The surface this antibody Fv covered on its target, a Peptidase M15A C-terminal domain-containing protein, ran from the end of a helix across a polar loop and neighbouring strands to the end of the chain. All structures and binding effects here were computed rather than measured.

Target sequence: MNNISQHITYREAIKSNTALRLNIDNSPSEYDMSNMRTLANKVFEPLRQWVGGPIKINSMFRCKELNSAIGGSSRSQHCEGRAMDIDDVFGHKTNAEMFNYIRENLDFDQMIWEFGDDKNPDWVHVSYKNERDNRNKCLKAYKRDGKTHYMQI

Starting Fv: VH: QVQLVQSGAEVKKPGASVKVSCKASGYTFTKYYISWVRQAPGQGLEWMGWIRPLSGRTSYNQKLQGRVTMTTDTSTSTAYMELRSLRSDDTAVYYCARNSRPRSPYFDYWGQGTLVTVSS VL: DIVMTQSPDSLAVSLGERATINCKSSQSFILIFFFLNYLTWYQQKPGQPPKLLIYWASKRASGVPDRFSGSGSGTDFTLTISSLQAEDVAVYYCQSYFSDVITFGQGTKLEIK

Numbering is sequential along each chain shown. At the start, the heavy chain held the target loop from Glu131 to Asn136. The light chain lay against target Arg103 and Glu104 in the helix, and against a patch including Trp113, Lys140 and Ile153. Each design was built from the parent sequence, meaning the best so far, and compared with it.

## Design 1: Two heavy-chain arginines

Changing heavy-chain Arg57 to Gln and Arg101 to Asn was flagged as a possible loss of predicted affinity. In CDR-H2, Arg57 had hydrogen-bonded to the backbone of target Asn134 and rested on Arg135, while Arg101 in CDR-H3 had grazed the target helix. The variant could not be placed confidently, leaving each change's share unknown.

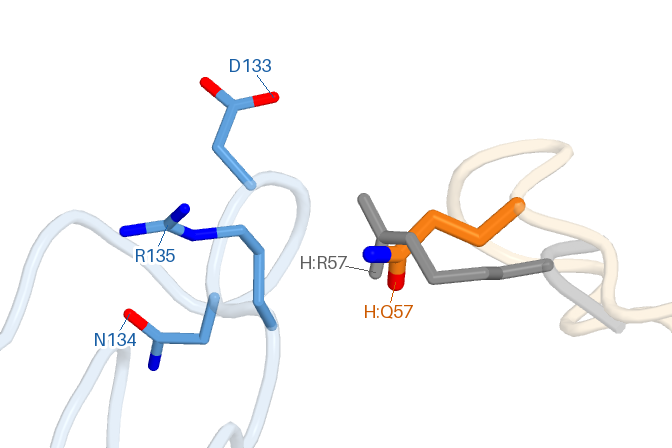
Heavy-chain Arg57 to Gln beside target Asp133, Asn134 and Arg135, with the old side chain gray, the new one orange and target residues blue. Only one of the repeated predictions is pictured each time, with dashes for its possible hydrogen bonds; only those that persist from model to model count as bonds in the text.

## Design 2: Two light-chain aromatics

With light-chain Phe35 changed to Gln and Tyr97 to Arg, the predicted interaction was undermined. Neither Phe35 in CDR-L1 nor Tyr97 in CDR-L3 had touched the target steadily, and no reliable pose emerged, so contacts did not explain the loss.

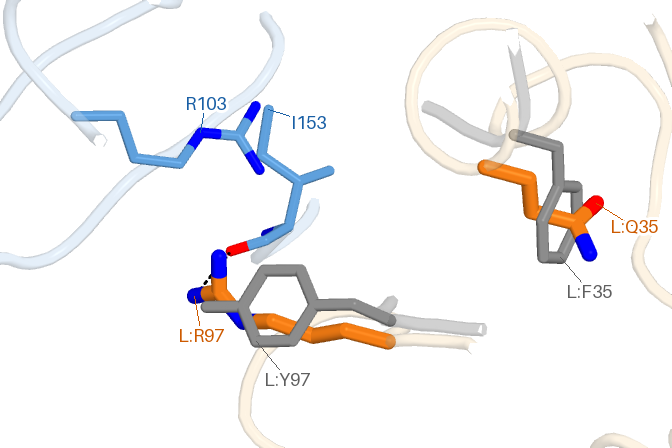
Light-chain Phe35 to Gln and Tyr97 to Arg, with target Arg103 and Ile153.

## Design 3: Adding light-chain position 36

What happened with light-chain Phe35 to Gln, Leu36 to Ser and Tyr97 to Arg was that predicted binding went down. Leu36 had also lacked a steady contact, and the pose was again uncertain. The starting Fv remained the parent sequence.

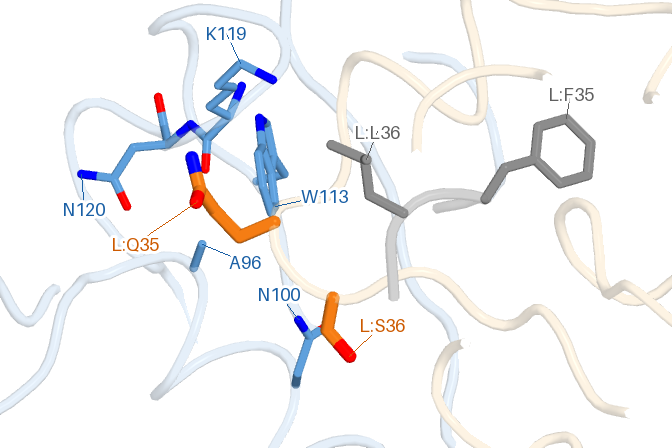
Light-chain Phe35 to Gln and Leu36 to Ser, overlaid on the earlier pose, with target Asn100, Trp113 and Lys119.

## Design 4: CDR-H3 and CDR-L1

Here was the result of heavy-chain Arg103 to Asn with light-chain Phe34 to Met and Phe35 to Gln: the variant was predicted to bind better. It became the parent sequence.

Heavy-chain Asn103 preserved the hydrogen bond to the backbone of target Asn136. Light-chain Met34, replacing a ring with no steady contact, settled against target Phe99 and Ile153 and hydrogen-bonded through its backbone to target Asn100. Light-chain Gln35 only brushed target Lys119. Flexible methionine may have fitted this hydrophobic patch better than a rigid ring, although no change was isolated.

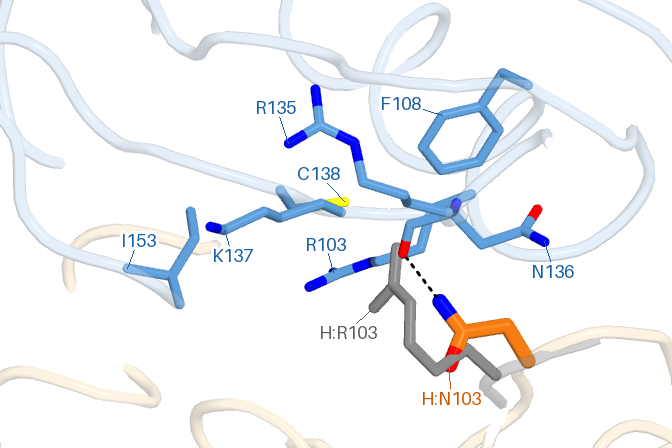
Heavy-chain Arg103 to Asn among target residues including Arg103, Phe108, Asn136 and Cys138.

## Design 5: Light-chain positions 35 and 98

The variant with light-chain Gln35 to Trp and Phe98 to Asn was dropped: it was predicted to bind far worse. Gln35 had skimmed target Lys119, and Phe98 target Met151 to Ile153. Such faint contacts did not account for the large loss, and the variant had no dependable pose.

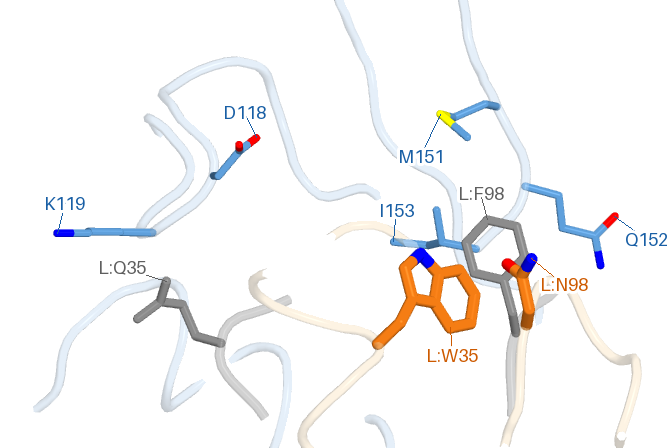
Light-chain Gln35 to Trp and Phe98 to Asn, overlaid on the earlier pose, with target Lys119 and Met151 to Ile153.

## Design 6: Two leucines

The binder was altered by heavy-chain Leu54 to Ile and light-chain Leu36 to Arg. Its predicted grip was thereby tightened, and both changes entered the parent sequence.

Ile54 kept leucine's contacts with target Glu131 and Arg132. Arg36 still leaned on target Asn100, as Leu36 had in the parent sequence, but also formed a salt bridge with Glu104. Pairing a long, positive side chain with that acidic helix residue was the likelier source of the gain, though the changes were not separated.

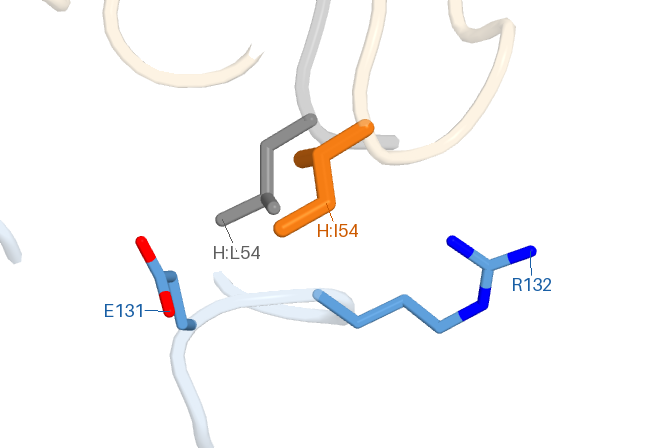
Heavy-chain Leu54 to Ile beside target Glu131 and Arg132.

## Design 7: All three light-chain loops

Changing light-chain Arg36 to Ser, Trp56 to Val and Ser99 to Leu was flagged as a possible large loss of predicted affinity. Arg36 and Trp56 had both engaged target Glu104, while Ser99 had sat against target Gln152 and Ile153. Shortening two partners of Glu104 plausibly hurt, but no trustworthy pose showed the new contacts.

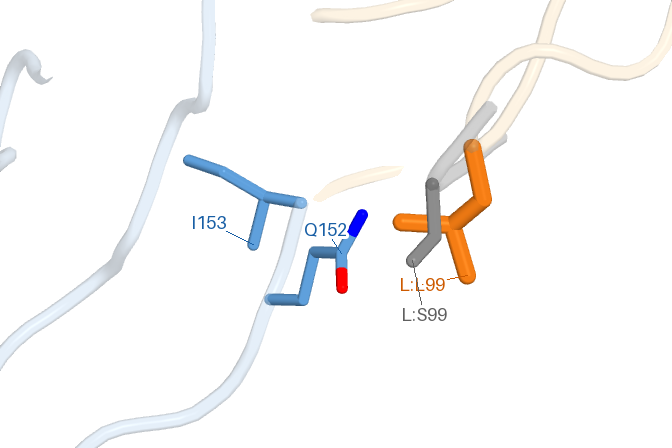
Light-chain Ser99 to Leu beside target Gln152 and Ile153.

## Design 8: A lysine and two reversions

Owing to heavy-chain Asn99 to Lys and Asn103 to Arg, with light-chain Met34 to Phe, the modelled interaction was severely undermined. Heavy-chain position 99 made no steady contact either way. The restored arginine added packing against target Arg103 and Phe108, and Phe34 touched target Lys140 as well as Trp113 and Ile153.

Elsewhere, however, heavy-chain Tyr33 lost its hydrogen bond to target Asn136, and heavy-chain Arg101 lost its hold on target Glu104 and Asn105. The bulkier residues may have gained contacts at their neighbours' expense, which is why the whole interface needs checking.

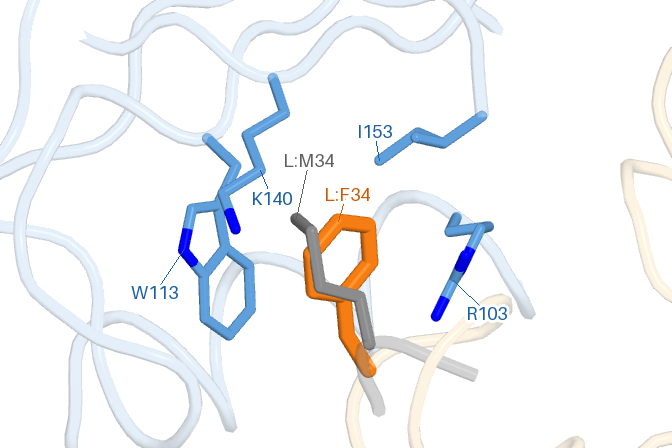
Light-chain Met34 to Phe with target Arg103, Trp113, Lys140 and Ile153.

## Design 9: Light-chain positions 38 and 100

What light-chain Tyr38 to Ile and Asp100 to Gln did to predicted binding was lower it. Tyr38 had lain across target Arg103 and Glu104 and hydrogen-bonded to the latter. Isoleucine, shorter and without a hydroxyl, scarcely reached them. Gln100 traded a hydrogen bond to target Gln152 for bonds to the backbone of target Arg135 and Asn136, which apparently did not compensate.

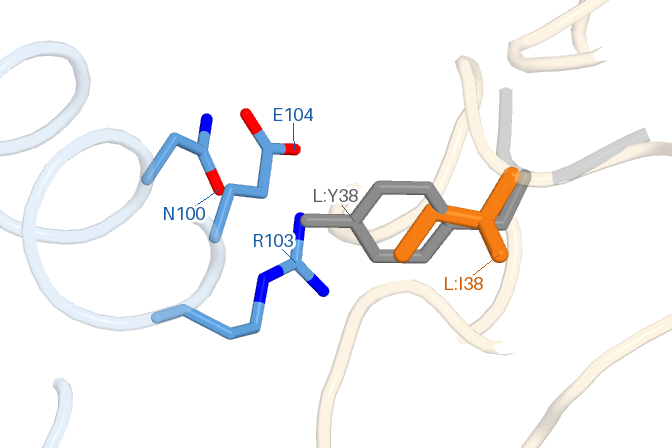
Light-chain Tyr38 to Ile beside target Asn100, Arg103 and Glu104.

## Design 10: CDR-H3 and CDR-L3

Here was the result of heavy-chain Asn99 to Lys and light-chain Tyr97 to Arg: the variant was predicted to bind far better. It became the parent sequence.

Tyr97 had only grazed target Arg103, whereas Arg97 hydrogen-bonded to the backbone of target Ile153, the chain's last residue. Lys99, like the asparagine before it, had no steady contact. Heavy-chain Arg52 exchanged its salt bridge with target Asp107 for a bond to the backbone of target Arg132, and target Asn136 gained heavy-chain Pro102 as a partner while losing Tyr33.

Arginine's reach and charge may have suited the target's terminus. Yet both changes had appeared in designs that fared worse, so their value seemingly depended on each other or on the surrounding sequence.

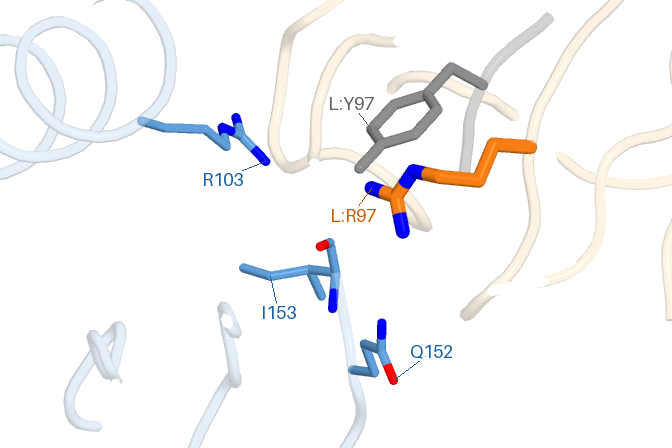
Light-chain Tyr97 to Arg with target Arg103, Gln152 and Ile153.

## Design 11: Three loops across both chains

The variant with heavy-chain Ser100 to Lys, light-chain Arg36 to Ser and light-chain Phe98 to Leu was dropped: it was predicted to bind far worse. Ser36 lost both the packing on target Asn100 and the salt bridge to Glu104. Lys100 merely brushed that glutamate, and position 98 had no steady contact before or after. A positive charge added elsewhere seemed no substitute for a well-placed one.

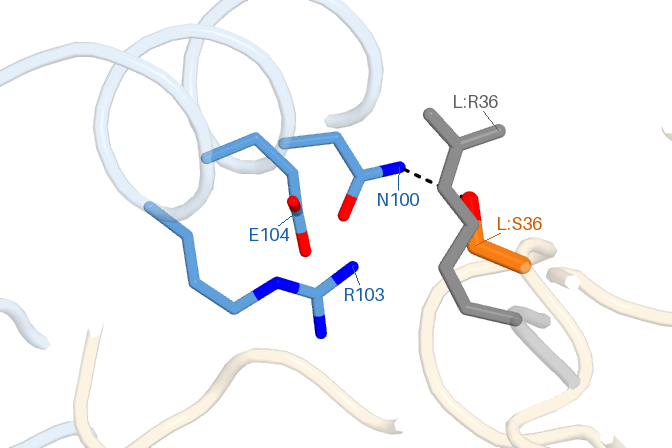
Light-chain Arg36 to Ser beside target Asn100, Arg103 and Glu104.

## Design 12: CDR-H3 and light-chain position 36

The binder was altered by heavy-chain Ser100 to Lys and Tyr106 to Ile, plus light-chain Arg36 to Ser. Its computed grip was thereby greatly loosened. Neither heavy-chain position engaged the target steadily, while Ser36 again gave up target Asn100 and Glu104. As in design 11, the backbone of light-chain Phe33 lost its bond to target Arg103, suggesting a wider disturbance of CDR-L1.

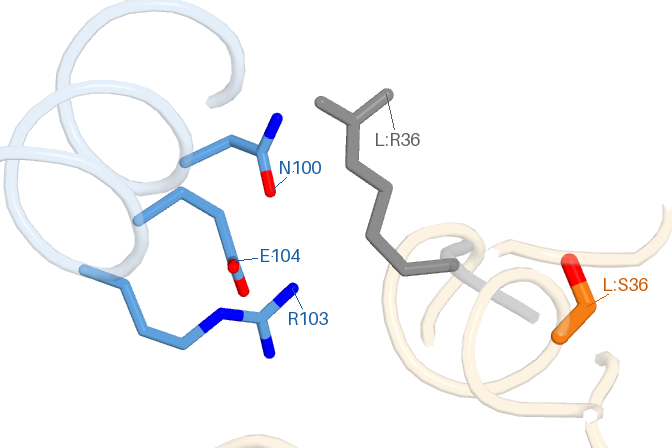
Light-chain Arg36 to Ser with target Asn100, Arg103 and Glu104.

## Design 13: Two CDR-L1 positions

Changing light-chain Phe29 to Leu and Arg36 to Ser was flagged as a possible large loss of predicted affinity. Neither residue at position 29 made a steady contact, and Ser36 hardly reached target Asn100 and Glu104. Besides the salt bridge, the bonds from heavy-chain Arg101 to the backbone of target Arg103 and Leu106 disappeared.

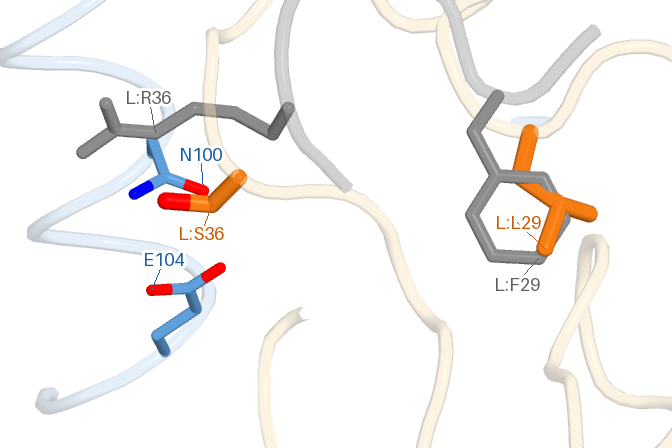
Light-chain Arg36 to Ser and Phe29 to Leu, with the old binder overlaid on the new pose, near target Asn100 and Glu104.

## Design 14: Two CDR-H3 positions

With heavy-chain Ser100 changed to Lys and Tyr106 to Ile, the predicted interaction was essentially undisturbed, and the parent sequence was retained. Neither position touched the target steadily before or after. Design 12 differed from this one only by light-chain Arg36 to Ser, which tied its large loss to removing that arginine.

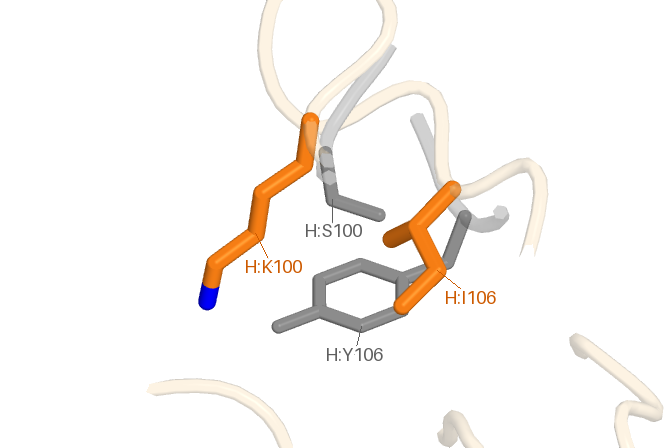
Heavy-chain Ser100 to Lys and Tyr106 to Ile, with no target residue close enough to draw.

## What the predictions favored

Design 10 was the best overall, predicted to bind far better than the start. It carried heavy-chain Leu54 to Ile, Asn99 to Lys and Arg103 to Asn, with light-chain Phe34 to Met, Phe35 to Gln, Leu36 to Arg and Tyr97 to Arg.

Final Fv: VH: QVQLVQSGAEVKKPGASVKVSCKASGYTFTKYYISWVRQAPGQGLEWMGWIRPISGRTSYNQKLQGRVTMTTDTSTSTAYMELRSLRSDDTAVYYCARKSRPNSPYFDYWGQGTLVTVSS VL: DIVMTQSPDSLAVSLGERATINCKSSQSFILIFMQRNYLTWYQQKPGQPPKLLIYWASKRASGVPDRFSGSGSGTDFTLTISSLQAEDVAVYYCQSRFSDVITFGQGTKLEIK

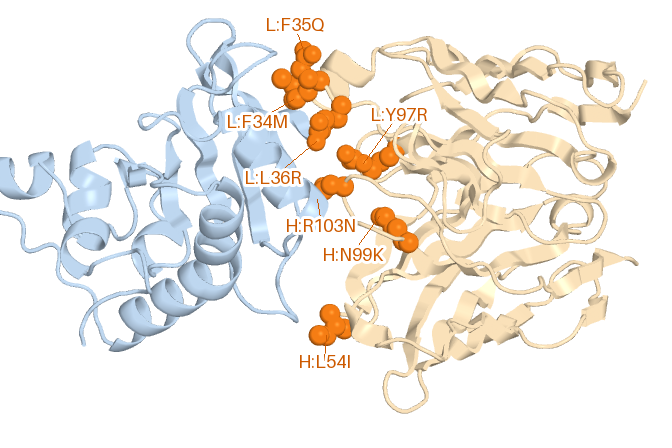
The final complex, with the target pale blue, the binder pale orange and side chains that differ from the start as orange spheres.

The predictions most clearly favored a long, positive side chain at light-chain position 36, paired with target Glu104 and flanked by the aromatic light-chain Tyr38 and Trp56. On evidence from combined changes, they also favored a flexible hydrophobic residue at light-chain 34 against target Trp113 and Ile153, a compact polar one at heavy-chain 103 by target Asn136, and, in that setting, light-chain Arg97 reaching the target's terminal backbone, accompanied by heavy-chain Lys99.

Hydrogen bonds carried much of the rest: heavy-chain Arg52 and Arg101 held the target backbone, and the small, polar light-chain Ser99 and Asp100 held target Gln152. The changes to avoid were serine at light-chain 36 above all and, less certainly, shrinking the aromatics around target Glu104, removing heavy-chain Arg57 and Arg101 together, or restoring bulk at both light-chain 34 and heavy-chain 103.